The binder covers a patch formed by two helices, a short strand and neighboring loops on a response regulator from a Chloroflexota bacterium. The sequence shown may be a single domain of that protein. The binder is a nanobody of 115 residues, and both chains are numbered sequentially, without an antibody numbering scheme. Every structure and binding outcome here comes from computation rather than experiment.

Target sequence: MATIVFCEDQGVVRELIWVAMKPTPHLIKVAADGQEGLELIVRMRPQLIVTDVVMPRMGGFKLAAAVRHAASLRHIPIVFMTASLQPDEIGQFAAHGAIAHIAKPFSPNELRETISDVLTGTRQHMDARFATVR

Starting nanobody: QVQLQESGGGLVQAGGSLRLSCAVSGIIFSASDFYWYRQAPGKQRELVAIILTDDSTFYADSAKGRFTISRDNTKNTVYLQMDNLKPEDTAVYYCNADYRGFFYWGQGTQVTVSS

Predicted structure:
Amino acid sequence: MATIVFCEDQGVVRELIWVAMKPTPHLIKVAADGQEGLELIVRMRPQLIVTDVVMPRMGGFKLAAAVRHAASLRHIPIVFMTASLQPDEIGQFAAHGAIAHIAKPFSPNELRETISDVLTGTRQHMDARFATVR
Amino acid sequence: QVQLQESGGGLVQAGGSLRLSCAVSGIIFSASDFYWYRQAPGKQRELVAIILTDDSTFYADSAKGRFTISRDNTKNTVYLQMDNLKPEDTAVYYCNADYRGFFYWGQGTQVTVSS
Repeated sequence: MATIVFCEDQGVVRELIWVAMKPTPHLIKVAADGQEGLELIVRMRPQLIVTDVVMPRMGGFKLAAAVRHAASLRHIPIVFMTASLQPDEIGQFAAHGAIAHIAKPFSPNELRETISDVLTGTRQHMDARFATVR
Repeated sequence: QVQLQESGGGLVQAGGSLRLSCAVSGIIFSASDFYWYRQAPGKQRELVAIILTDDSTFYADSAKGRFTISRDNTKNTVYLQMDNLKPEDTAVYYCNADYRGFFYWGQGTQVTVSS
């Protein structure tokens, strides 16, 4: 069981996240923008952050930067959800310290599989630098 | 275990050339997109070049015309040919793979360009 914070401004996608995560043992919270998301992250200290890139008030890149700046939060893995297929935009996820990305639209199974891979330590082969690059 | 191991860095005079290599194991090489990044001391890591599974490429403005990314699927190796090097190219260069939406990093290789 893990605590996961999702940040997604579109209600239909938030409903998909709830449906996808219902059969899992994880405690999930879904924020409607990056500002609400950051407040939840500070309060709940999740094991995983999953965020859209474009959101009102605070987008995903700004959220990721805030998380990576704070010593107590900067180790939390970040996954970006994106509709973009542009390689240079995807490359910016890695530059912002994301461990992974998932394409929108995603199925419930695709979301659960990505989350399971992150949480079970499949990415333990990755250099710890993914979380701490300055 | 996924491994990306960079080599080929070193000290070079301005105007010179270097070829970086990135040896890859633990993922399906032909199914991965590969990236080169660099990071100078005190600066943010920046994207340099991309090669996709179909061999299409993309370059940052600072690299266009001077740097060439390539790969050899038979050797599971990615290359960065760097020509006409300038002191501002001095950085640690990192190889990165995007395999099925997950990022994997190498340890980096130092490139130093003296004036």

In the starting model, the nanobody's CDR3 loop runs along the target's strand, its backbone hydrogen-bonding to the target's Ile99 and His101. CDR1, CDR2 and nearby framework residues cover the target helix that runs from Pro87 to Ala95. Each round mutates the best design so far, called the reference, and is judged against it.

## Round 1: F103M

Binding strength for the F103M variant is predicted to be far lower than for the reference. The binder's Phe103, in CDR3, sits among the target's Ile90, Phe93, Ala94, Ala98, Ile99, Ala100 and His101, and its backbone hydrogen-bonds to that of Ile99. With methionine, the complex cannot be modelled with confidence. Methionine suits nonpolar surroundings, but its flexible chain probably fills this pocket less well than a flat, rigid ring.

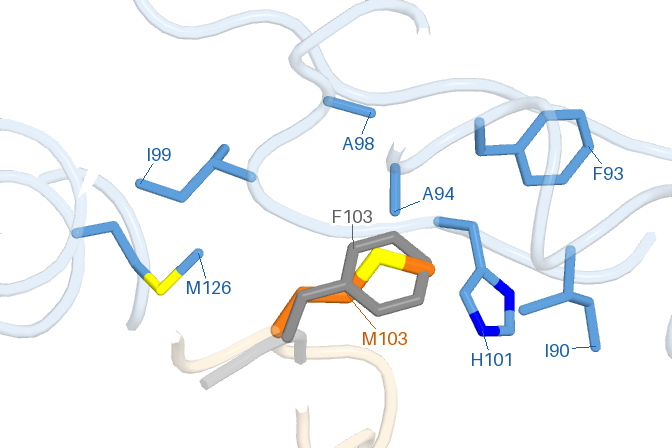
F103M near the target's Ile90, Phe93, Ala94 and Ile99, with the old side chain gray, the new one orange and target residues blue. Each close-up shows one of several predicted models, with close polar atoms joined by dashes; only those that persist from model to model count as bonds in the text.

## Round 2: F103R

Next to the reference, the F103R variant is expected to bind much worse. No reliable pose emerges to replace the packing of the binder's Phe103. Arginine brings a charge into a largely hydrophobic pocket with no acidic residue in its lining, so the likely cost is giving up water without gaining a partner.

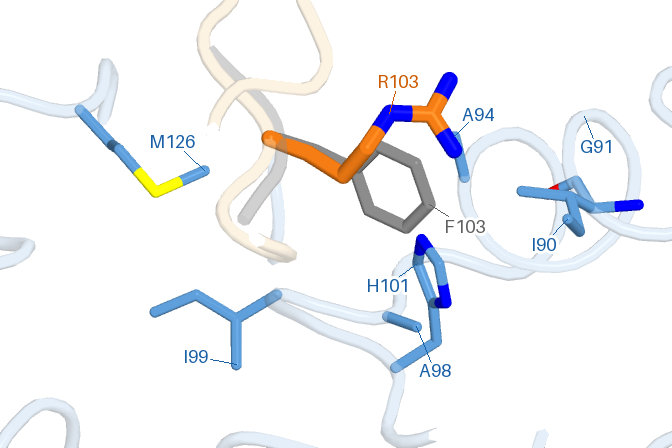
F103R, laid onto the earlier design's pose, near the target's Ile90, Ala94, Ile99 and His101.

## Round 3: Y35L

For Y35L, the computed verdict is greatly weakened binding. The binder's Tyr35, in CDR1, rests on the target's Gly91, while the leucine variant has no dependable placement. Glycine leaves a flat spot on a helix where a broad ring can lie close to the backbone. The shorter, branched leucine may be unable to cover it.

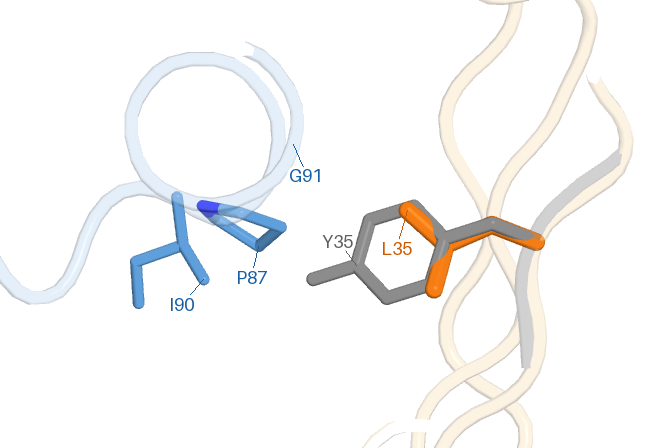
Y35L, laid onto the earlier design's pose, beside the target's Pro87, Ile90 and Gly91.

## Round 4: Y35F

Y35F, compared with the reference, is predicted to reduce affinity for the target. Phenylalanine keeps the ring that lies on the target's Gly91 and lacks only the hydroxyl, yet its pose is also uncertain. The loss is smaller than with leucine, suggesting that both ring and hydroxyl contribute. Tyr35 shows no hydrogen bond to the target, so the contacts leave the hydroxyl's role unexplained.

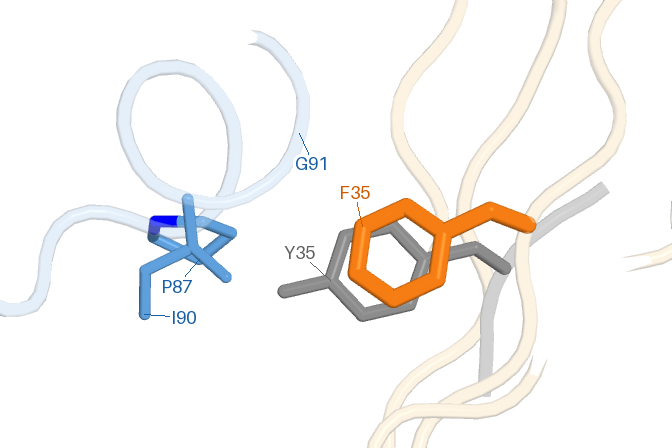
Y35F beside the target's Pro87, Ile90 and Gly91.

## Round 5: F103Y

It seems from the prediction that F103Y, placed in the reference, is strongly unfavorable to binding. The binder's Phe103 is surrounded by the target's mostly nonpolar pocket, and adding a hydroxyl leaves the model without a trustworthy pose. The pocket may lack either room or a hydrogen-bond partner for that group. Together with the methionine and arginine results, this points to a site that selects for both shape and nonpolar character.

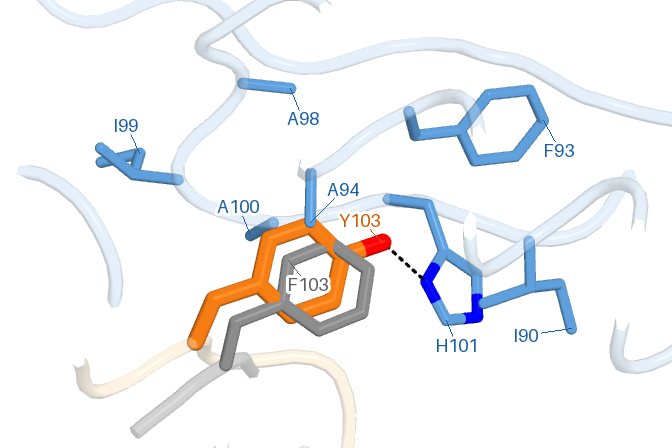
F103Y among the target's Ile90, Phe93, Ala94, Ala98 and Ile99.

## Round 6: Y104F

When Y104F is introduced into the reference, predicted binding holds about steady. Neither tyrosine nor phenylalanine at this CDR3 position keeps a consistent contact with the target, although the binder's pose shifts. The hydroxyl appears to matter little here, and the mutation is not carried forward.

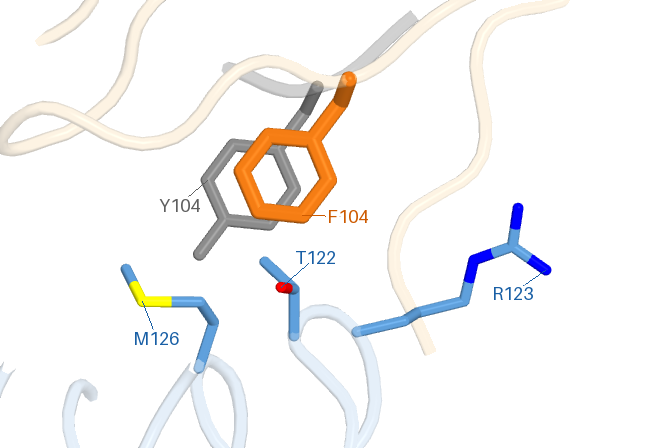
Y104F with the target's Thr122, Arg123 and Met126.

## Round 7: L52S, N96S and F103L

Binding strength for the variant combining L52S, N96S and F103L is computed to be far below that of the reference. Beforehand, the binder's Leu52 in CDR2 leans on the target's Pro87, its Asn96 in CDR3 only grazes the target's Ala94, and its Phe103 fills the pocket. Afterward, the pose is too uncertain to read. Losing the ring at 103 would fit the earlier rounds, but serine at 52 also removes nonpolar surface, and the effects cannot be separated.

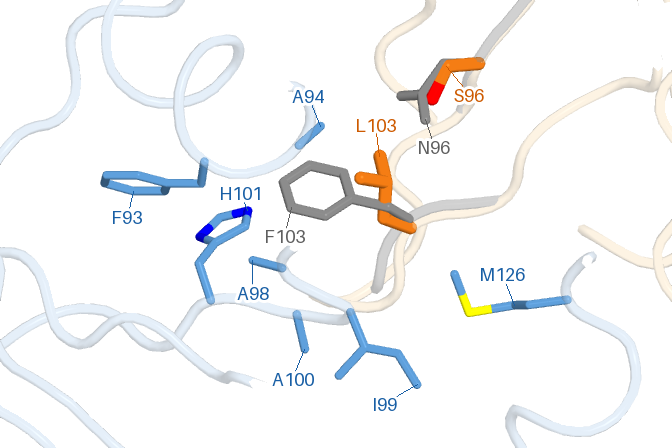
F103L and N96S, laid onto the earlier design's pose, near the target's Phe93, Ala94, Ile99 and His101.

## Round 8: F58R

Next to the reference, the F58R variant is predicted to bind far better. The binder's Phe58, in CDR2, has no lasting contact with the target, whereas arginine reaches the target's Pro87 and packs against it. Its long aliphatic stem suits the proline ring, and its positive tip plausibly benefits from the target's acidic Asp88 next door. This variant becomes the reference.

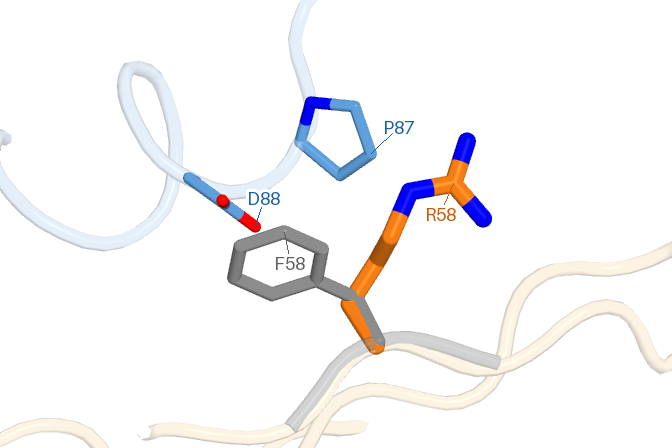
F58R beside the target's Pro87 and Asp88.

## Round 9: G101N

For G101N, the computed verdict is essentially unchanged binding. The binder's Gly101, in CDR3, forms a backbone-to-backbone hydrogen bond with the target's His101. Asparagine keeps that bond and adds side-chain packing against the same histidine. The added contact evidently brings little by itself, and the reference keeps its glycine.

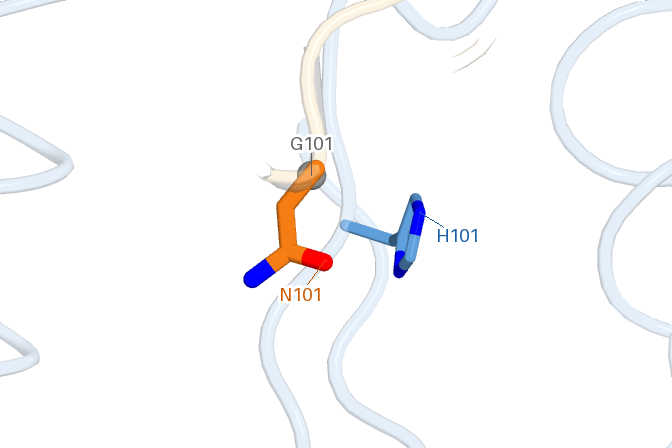
G101N beside the target's His101.

## Round 10: Y35F, R58K and Y104P

The combination of Y35F, R58K and Y104P is predicted to reduce affinity sharply. In the reference, the binder's Tyr35 lies on the target's Gly91, Arg58 on its Pro87, and Tyr104 now on its His125. The variant cannot be placed reliably. Y35F was already unfavorable alone, lysine keeps arginine's charge but loses its flat tip, and proline could distort the backbone beside the binder's Phe103. How the loss divides among them is unknown.

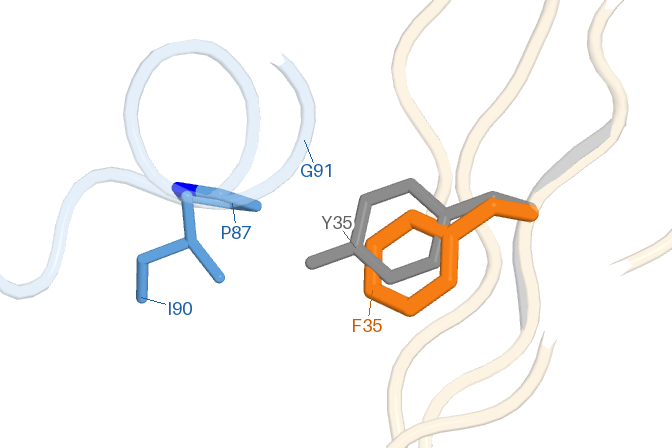
Y35F, laid onto the earlier design's pose, beside the target's Pro87, Ile90 and Gly91.

## Round 11: D33N

It seems from the prediction that D33N is favorable to binding. Neither aspartate nor asparagine at this CDR1 position touches the target consistently, so the contacts do not explain the gain. The mutation removes a negative charge while keeping nearly the same shape, which could act through longer-range electrostatics or loop conformation. It joins F58R in the reference.

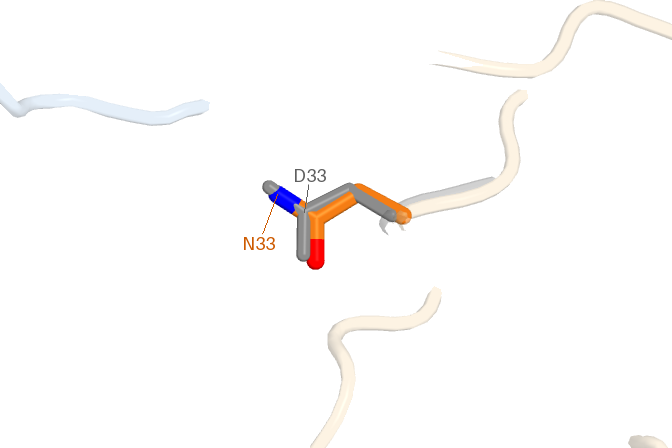
D33N, with no target residue close enough to be drawn.

## Round 12: I28T, D55G and G101N

When I28T, D55G and G101N enter the reference together, predicted binding improves. The binder's positions 28 in CDR1 and 55 in CDR2 make no stable target contact before or after. Its Asn101 again keeps the backbone bond to the target's His101 and packs against that residue.

G101N alone was neutral in an earlier reference, so the gain may come from the other mutations or from the combination. D55G removes another negative charge and I28T makes a side chain more polar, but neither is tested separately. All three are carried forward.

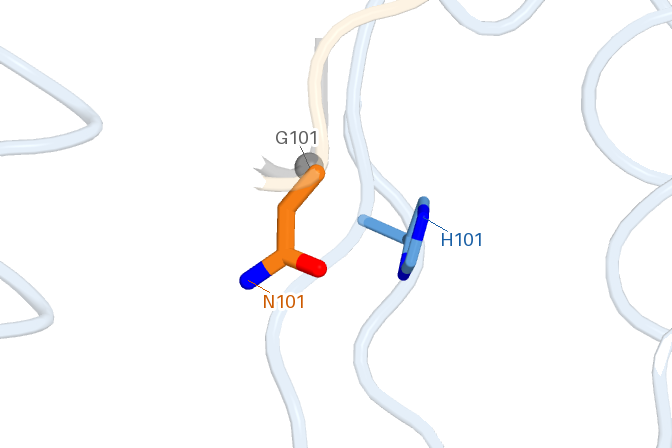
G101N beside the target's His101.

## Round 13: D98E

Binding strength for the D98E variant is expected to be lower than for the reference. The binder's Asp98, in CDR3, both hydrogen-bonds to the target's His101 and packs against it. Glutamate keeps the hydrogen bond but loses the packing, while the binder's Phe102 gains a contact with the target's Ile99. Since the charge is the same, the extra methylene probably loosens a close fit. Asp98 stays.

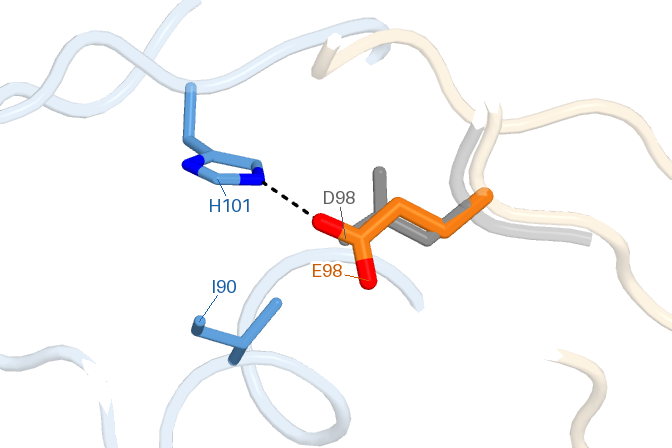
D98E near the target's Ile90 and His101.

## Round 14: R100W

Next to the reference, the R100W variant is modelled as binding worse. The binder's Arg100, in CDR3, makes a hydrogen bond involving backbone with the target's Arg123, despite their like charges. Tryptophan gives up that bond and settles against the target's Met126 and Phe130.

Elsewhere, the binder's Arg45 parts from the target's Arg129, and its Phe102 from the target's His125. Removing like-charge pairs and adding hydrophobic contact look attractive, but apparently do not repay the lost bond and packing. Arg100 stays.

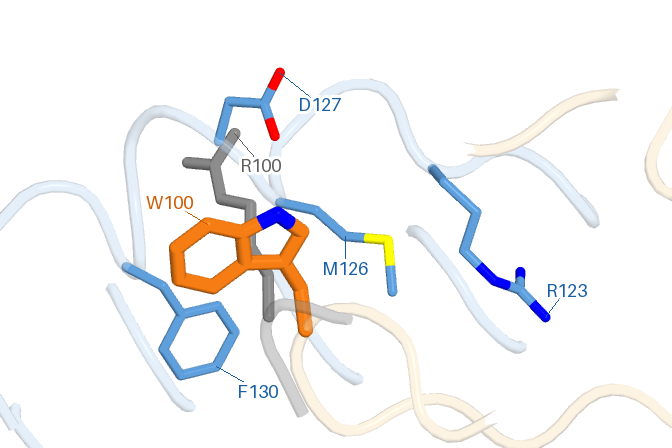
R100W near the target's Arg123, Met126, Asp127 and Phe130.

## Round 15: N101M

For N101M, the computed verdict is weakened binding. Methionine keeps the backbone bond to the target's His101, but its side chain packs on the target's Thr114 instead of the histidine. The binder's Phe102 loses Thr114 and picks up the target's Gly121, and the binder's Arg45 moves off the target's Arg129. Glycine did about as well as asparagine without packing on the histidine, so the likelier problem is that the longer side chain displaces its neighbor Phe102. Asn101 stays.

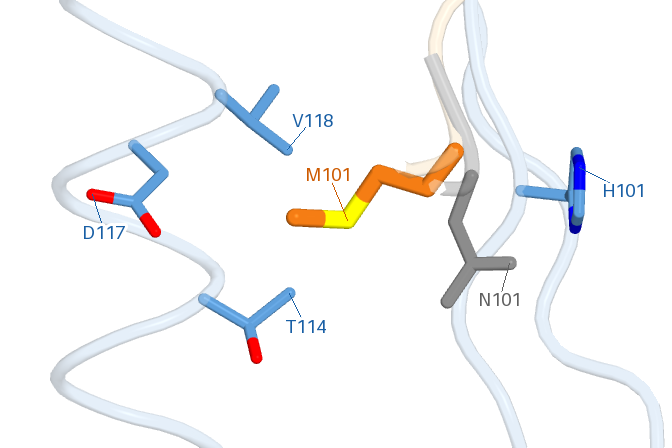
N101M near the target's His101, Thr114, Asp117 and Val118.

## What this target wants

The best design overall is the reference from round 12, carrying I28T, D33N, D55G, F58R and G101N. It is predicted to bind far better than the starting nanobody, and its interface is modelled with confidence.

Final nanobody: QVQLQESGGGLVQAGGSLRLSCAVSGITFSASNFYWYRQAPGKQRELVAIILTDGSTRYADSAKGRFTISRDNTKNTVYLQMDNLKPEDTAVYYCNADYRNFFYWGQGTQVTVSS

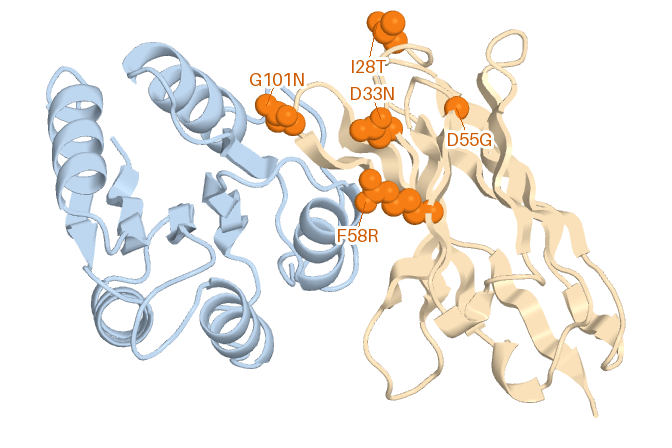
The whole final complex, with the target pale blue, the binder pale orange and the side chains that differ from the start as orange spheres.

Along the target's strand, the predictions favor phenylalanine at binder position 103, filling the pocket around the target's Ile90, Phe93 and Ala94. Backbone bonds from binder positions 101 and 103 hold CDR3 in place, and the short Asp98 fits against the target's His101. Glycine or asparagine serves at 101, leaving room for the binder's Phe102 on the target's Thr114, Asp117 and Val118. Arginine is preferred to tryptophan at 100.

On the helix, they favor tyrosine at binder position 35, over the target's Gly91, and arginine at 58. In the final model, Arg58 packs on the target's Pro87, hydrogen-bonds to its Gln86 and forms a salt bridge with its Asp88. The binder's Tyr37, Ile50, Leu52 and Trp105 also cover this helix, though none is tested alone. Away from the contacts, neutral asparagine is favored over aspartate at 33.

The predictions argue against flexible, charged or hydroxyl-bearing replacements at 103, against losing the ring or hydroxyl at 35, and against longer side chains such as glutamate at 98 and methionine at 101. On this surface, a new hydrophobic contact appears to be a poor trade when it disturbs those already in place.